Q: The target is a putative globin from Leptospiraceae: MPERDIFTPPEGPPGPMPGLEGIFSEWGEEGMRNLVSRFYDLIAESKIAAMFPEELTLAKQKQADFMIQVTGGPSLYLHNWGPARMRMRHFAFLINEESRQVWLSCYKQSLEEFSFSQESKAIFLKFLDQFSRWMVNQA

The starting minibinder is: LLELAEDLYFILFLVAQQNSPPEEKKKQLEIILKWLKEQGVNDPMLQEIIELMEQQIKAIKEGKEEEWKRLFDEMYEKAKEWWEVIKNQ

Predicted structure:
């Protein structure tokens, strides 16, 4: 595995995605937190579980705050976690395409348990694909 | 320097995507501006971004919607340019 000190994905962070900012109004804070909590439960049972902390309480809170903000909710991520080390904090979660696909599968499975509209699920999954590419293309 | 440019570009994506009301957008920019100044980095492209961010905050305070939206787009593009420059060093 070639390791440069820091590998930077060529695409950069996700670009703006129309419709994503409307998801929070449909799913709500409780819906989003429950979705992310279930996602992490699935991660803990997956073959990529070792890439994540043994205790997931902070990870669940941090990711839910991020998803709440990016989908049009209150600015919980910026206020609670700040701008620093956003990408580097997620670096260890997604290190290659295989682990990225497992990560996406866990979100897809989590979403199947919620009665959110199919349109909003599709938008969110499209965002997750773009977001995870940014987080996985690191060495 | 690369980590800072990446964090800035990504946080600005988050601000753009959220589509928050102008008063919340101003608060977010003020947090980001404080963070950038605390880094103590003397980089010409970063200083351009800081200046655009300051102008945008002022335009929001003055209710100049077309102006702060244009400034946000310019700032966002400059942050992308800065990241591109830094990653290739």
């Amino acid at each position: 595995m070639p390791e440069r000190d820091i590998f930077t994905p060529p695409e950069g962070p996700p670009g703006p995605m129309p419709g994503l900012e409307g998801i929070f109004s449909e799913w709500g804070e409780e819906g989003m937190r429950n979705l992310v909590s279930r996602f992490y439960d699935l991660i803990a049972e997956s073959k990529i579980a070792a890439m994540f902390p043994e205790e997931l309480t902070l990870a669940k809170q941090k990711q839910a705050d991020f998803m709440i903000q990016v989908t049009g909710g209150p600015s919980l991520y910026l206020h609670n976690w700040g701008p620093a080390r956003m990408r580097m904090r997620h670096f260890a979660f997604l290190i290659n395409e295989e682990s990225r696909q497992v990560w996406l599968s866990c979100y897809k499975q989590s979403l199947e348990e919620f009665s959110f509209s199919q349109e909003s699920k599709a938008i969110f999954l499209k965002f997750l694909d773009q977001f995870s590419r940014w987080m996985v293309n690191q060495a | 320097l690369l980590e800072l440019a990446e964090d800035l570009y990504f946080i600005l994506f988050l601000v753009a995507q959220q589509n928050s009301p102008p008063e919340e957008k101003k608060k977010q920019l003020e947090i980001i501006l404080k963070w950038l100044k605390e880094q103590g980095v003397n980089d010409p492209m970063l200083q351009e971004i800081i200046e655009l961010m300051e102008q945008q905050i002022k335009a929001i305070k003055e209710g100049k919607e077309e102006e702060w939206k244009r400034l946000f787009d310019e700032m966002y593009e400059k942050a992308k340019e800065w990241w591109e420059v830094i990653k290739n060093q």

A: All structures and outcomes here are computed, with binding judged from the scores of predicted interfaces rather than measured.

Q: What does W35F, in the binder's second helix, do?

A: It scores below the starting design. Phenylalanine still meets target P83 and A84, so the local contacts don't explain the drop. Farther away, binder Q17 loses its hydrogen bonds to target E21 and the M17 backbone.

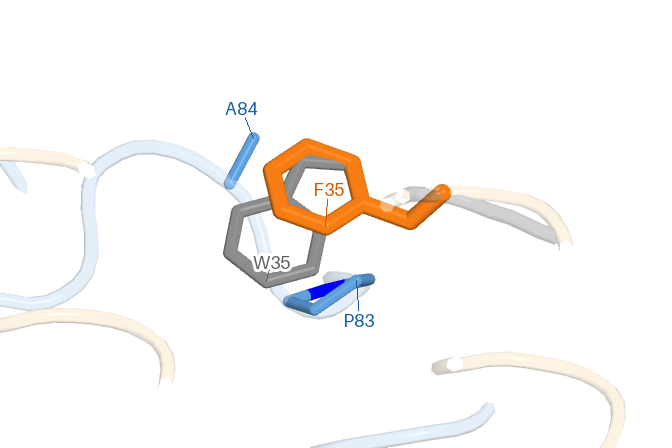
W35F is shown beside target P83 and A84, with the old side chain gray, the new one orange and target residues blue. Only one of the repeated predictions is pictured each time, with dashes for its possible hydrogen bonds; the discussion ignores those that don't recur across predictions.

Q: What about E3R in the binder's first helix, with E24D in its second?

A: The pair scores above the start and becomes the current lead. Binder E3 touches only target M88, whereas arginine also reaches target F91 and forms a backbone hydrogen bond with target E3, despite lying near the positive R87. The shorter D24 keeps the hydrogen bond to target S75 but drops the one to H79. Either change could account for the gain.

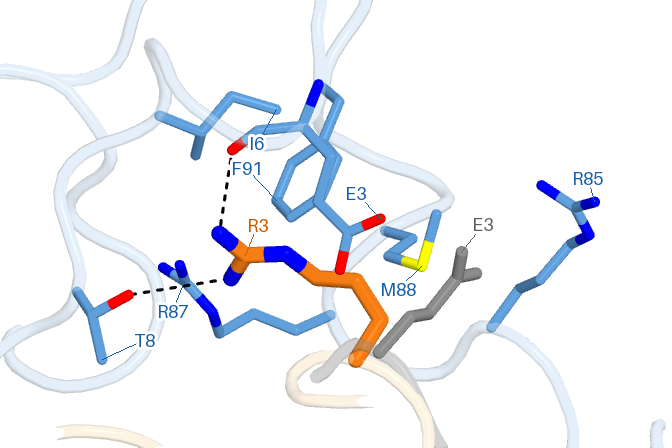
E3R is shown with target E3, R87, M88 and F91.

Q: How do L14V, in the first helix, and D24R fare together?

A: They score far below the current lead. Binder L14 normally nestles among target F66, Q69, V70 and Y77, while D24 bonds to S75. The variant has no reliably predicted placement, so its contacts can't explain the fall.

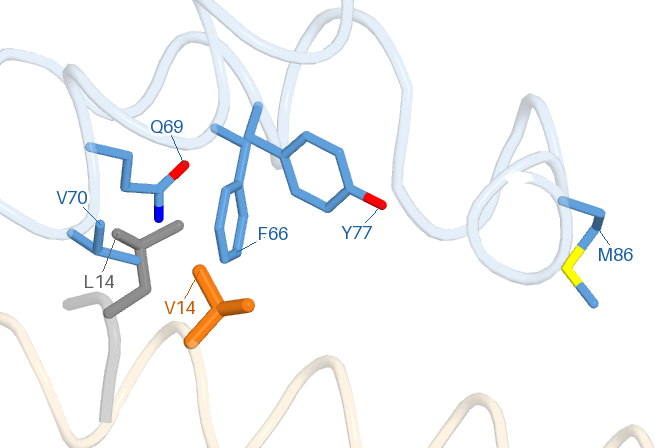
L14V is shown with target F66, Q69, V70 and Y77.

Q: And F10I with Q17S, both in the first helix?

A: This pair is expected to reduce affinity sharply. Binder F10 lies among target P13, P14, F66, M86, F131, W134 and M135; isoleucine retains only M86 and W134. Serine keeps target V70 but loses glutamine's contact with L20 and its hydrogen bonds to M17 and E21. Lost aromatic packing and shorter polar reach may both matter.

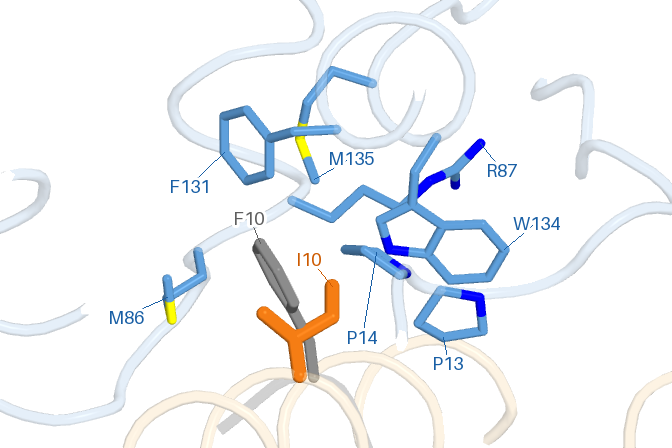
F10I is shown with target P13, P14, M86, F131 and W134.

Q: What happens with I11T, on the same helix?

A: It is inferior by the score. Isoleucine covers target L78, P83 and M86. Threonine keeps only P83 of these, and its new hydrogen bond to the target's A84 backbone apparently cannot repay the lost hydrophobic contact.

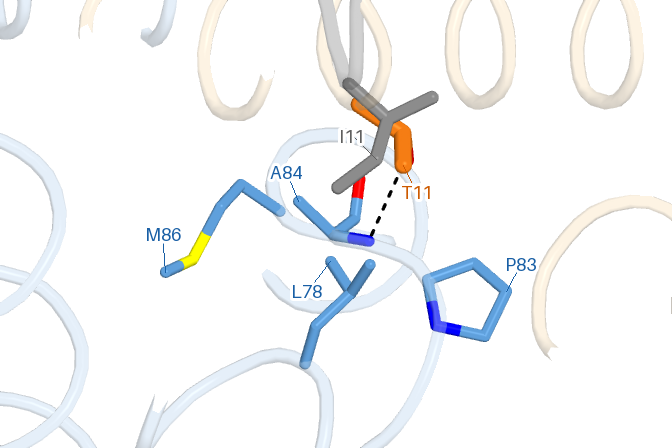
I11T is shown with target L78, P83, A84 and M86.

Q: Where does Q17M land?

A: It scores below the current lead. Methionine rests against target L20, E21 and V70, but cannot reproduce glutamine's hydrogen bonds to E21 and the target's M17 backbone, which suggests that a polar tip helps. Binder E6 also loses its salt bridge to target R87.

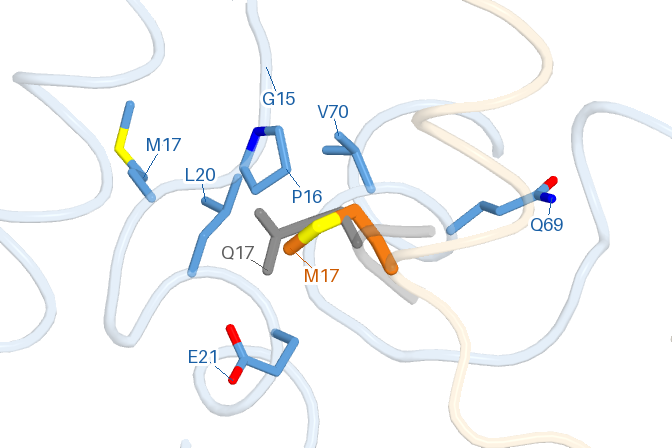
Q17M is shown with target M17, L20, E21 and V70.

Q: The next round pairs F13V in the first helix with Q18R in the following loop. What results?

A: The pair is far inferior by the score. Binder F13 spans target P14, G15, P16, V70 and F127, while valine reaches only G15. Arginine preserves glutamine's hydrogen bonds to target G73 and S75 and touches P74, but leaves Q69. The missing ring is a plausible cause, though neither change is isolated.

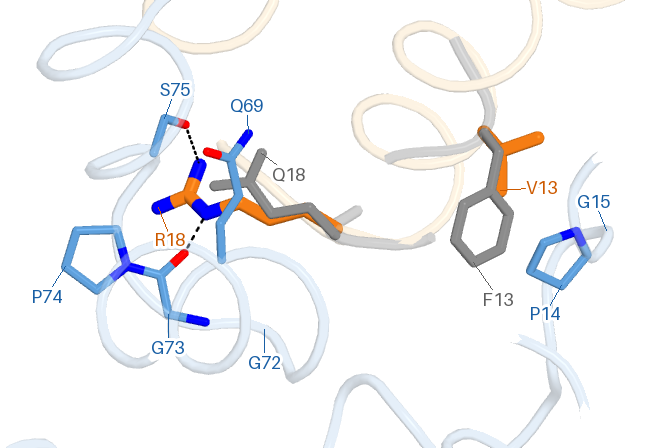
Q18R and F13V are shown with target P14, G15, Q69, G73 and S75.

Q: What does L14V do alone?

A: It is expected to reduce affinity. Valine keeps target Q69 but loses F66, V70 and Y77, probably because it is too short for this hydrophobic pocket. The drop is milder than with D24R included, suggesting that the arginine adds its own cost.

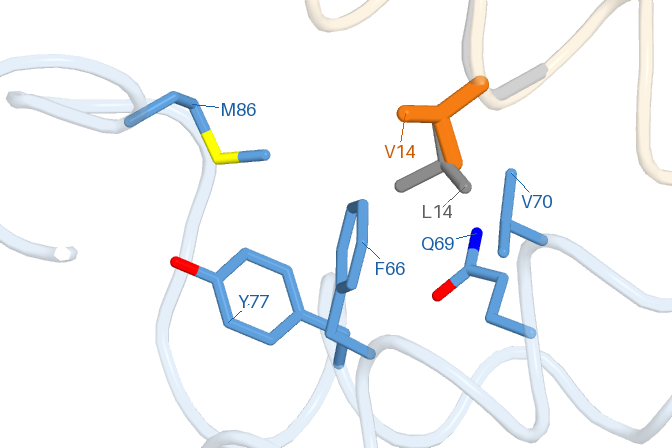
L14V is shown with target F66, Q69, V70 and Y77.

Q: How does R3F compare?

A: It scores below the current lead. Phenylalanine touches target I6 and M88, giving up arginine's contacts with target E3 and F91. Removing the like charge near target R87 evidently isn't enough to compensate.

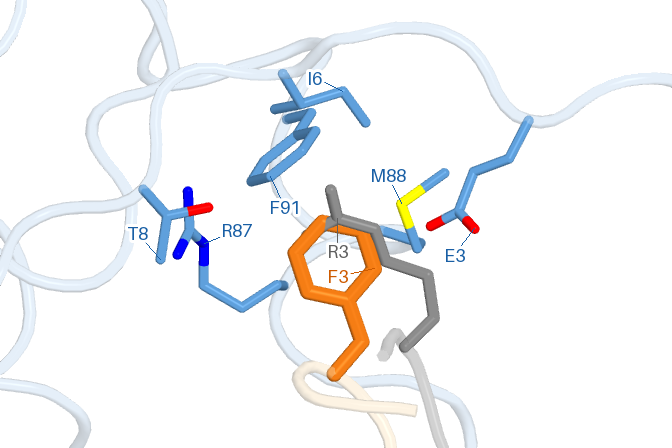
R3F is shown with target E3, I6, R87, M88 and F91.

Q: And R3H, with L1I at the binder's tip?

A: Together they score far below the current lead. Binder L1 only grazes target E3, while R3 reaches target E3, M88 and F91. Neither replacement holds a consistent contact. Arginine has more to lose, making it the likelier source of the drop.

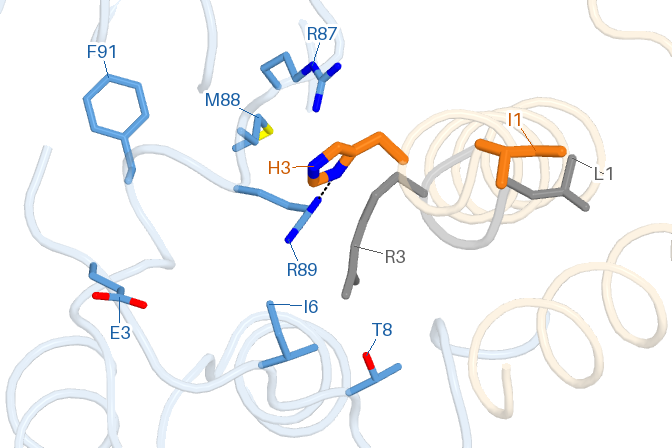
R3H and L1I are shown with target E3, M88 and F91.

Q: What comes of Q18M?

A: A large reduction in affinity is expected. Glutamine hydrogen-bonds to target Q69, S75 and the G73 backbone, whereas methionine merely leans on S75. A long nonpolar side chain seems poorly suited to this polar patch. Binder E6's salt bridge to target R87 also disappears.

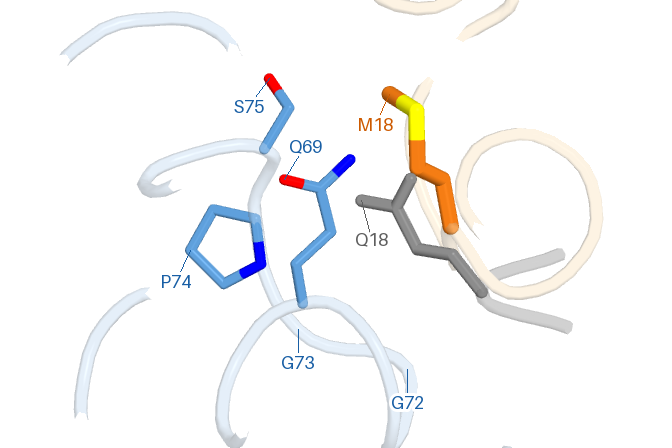
Q18M is shown with target Q69, G73 and S75.

Q: What about L14F with Q18E?

A: By the score, this pair is much inferior. Phenylalanine keeps leucine's partners and adds target A84, although binder I11 loses target L78. Glutamate only brushes target Q69, G72 and G73, without glutamine's hydrogen bonds. A charge that cannot donate to backbone carbonyls may fit badly, or the ring may crowd its neighbors.

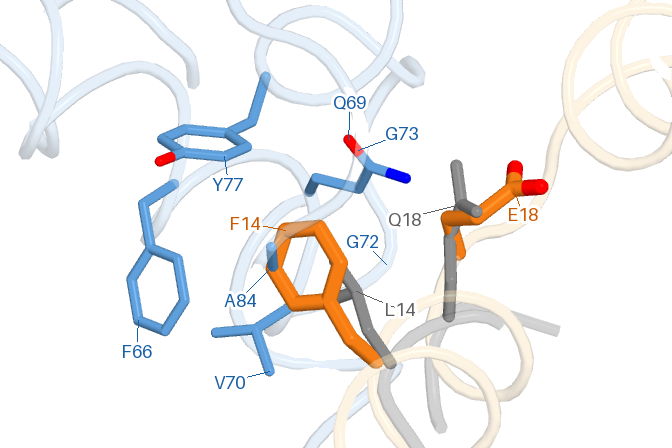
L14F and Q18E are shown with target F66, Q69, V70, G73 and Y77.

Q: How does E6M, in the first helix, fare with Q17A?

A: The combination scores far below the current lead. Methionine trades glutamate's bonds to target T8 and R87 for contact with P13 and Q138, keeping W134. Alanine retains only target V70. Both changes remove polar interactions, so the cost may be shared.

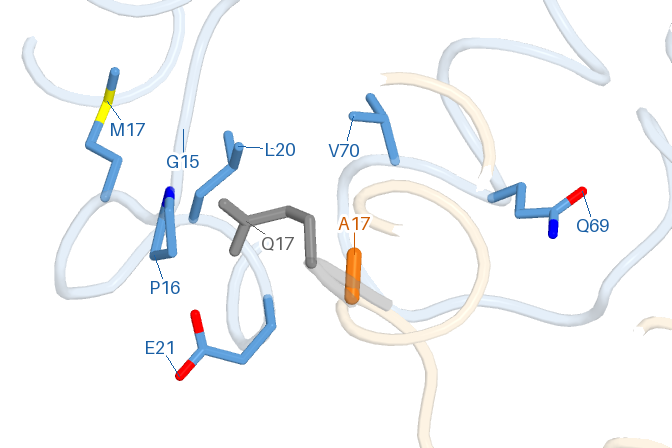
Q17A is shown with target M17, L20, E21 and V70.

Q: And E6F with Q17R?

A: These are expected to reduce affinity greatly. Phenylalanine lies against target W134, M135 and Q138, without glutamate's bonds to T8 and R87. Arginine forms a salt bridge with target E21 and hydrogen bonds to the P14 and G15 backbone, in place of glutamine's bond to M17. Those promising contacts don't rescue the pair, and neither change can be blamed alone.

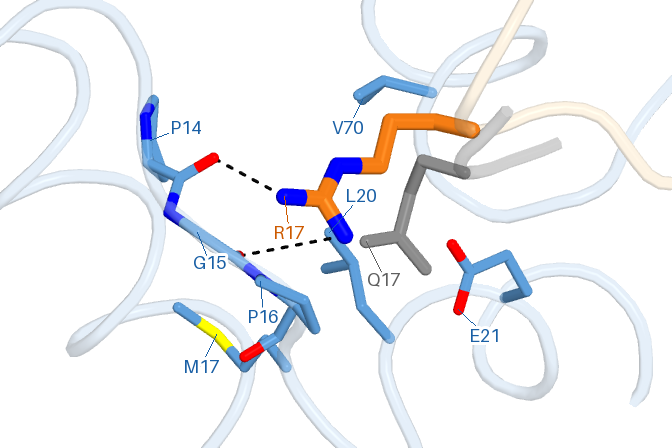
Q17R is shown with target P14, G15, E21 and V70.

Q: What follows from L2I, early in the first helix, with L14A?

A: The design is far inferior by the score. Binder position 2 hardly meets the target with either residue. Alanine at 14 only skims target Q69 and V70, losing F66 and Y77. As with valine, an underfilled pocket is the likely explanation.

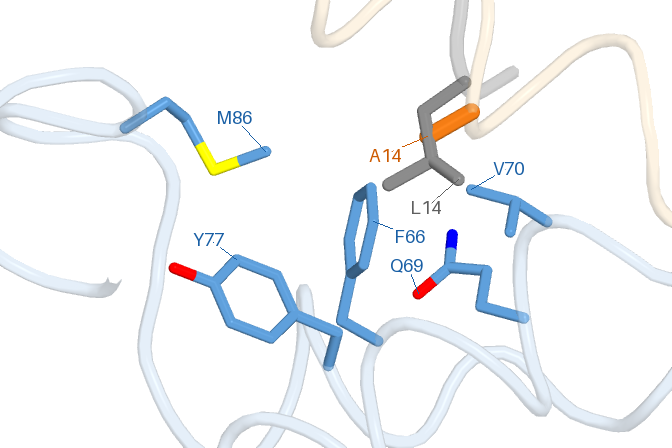
L14A is shown with target F66, Q69, V70 and Y77.

Q: What does Q18S do?

A: It scores above the current lead and replaces it. Serine sits against target Q69 and S75 without glutamine's hydrogen bonds, so those are evidently dispensable. The binder shifts: its L14 gains a backbone hydrogen bond to target Q69 and its E6 bonds to target W134, while its R3 leaves target M88. A small residue may let the helix settle more favorably.

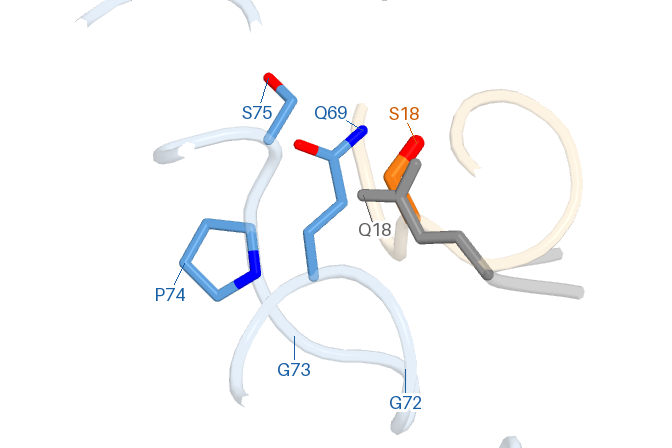
Q18S is shown with target Q69, G73 and S75.

Q: Which design is best overall?

A: The one carrying E3R, E24D and Q18S, which scores far above the start and has a confidently predicted interface: LLRLAEDLYFILFLVAQSNSPPEDKKKQLEIILKWLKEQGVNDPMLQEIIELMEQQIKAIKEGKEEEWKRLFDEMYEKAKEWWEVIKNQ

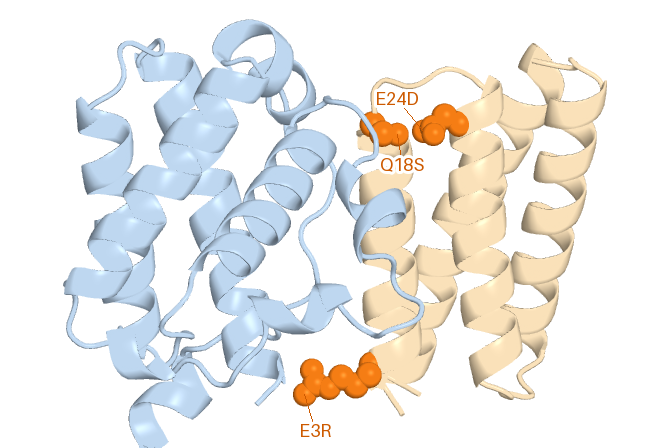
The final complex is shown with the target pale blue, the binder pale orange and side chains differing from the start as orange spheres.

Q: What does this target want from a binder?

A: The predictions favor a large hydrophobic face on the binder's first helix. F10 meets target F66, F131 and W134, F13 covers the P14 to P16 loop, I11 covers L78 and P83, and L14 fills the pocket by F66, V70 and Y77. Shrinking these scores lower, though the evidence for both phenylalanines comes from paired changes. On the second helix, tryptophan is preferred to phenylalanine at 35.

Around that core, they favor polar residues: glutamine at binder position 17, near target E21 and V70, and a small serine at 18, beside Q69 and S75. More tentatively, they favor glutamate at 6, aspartate at 24 by target S75 and H79, and arginine at 3, which ends up bonded to the target's Q138 backbone. They argue against methionine at 17 or 18, phenylalanine at 3, and assuming that an extra hydrogen bond makes up for lost packing.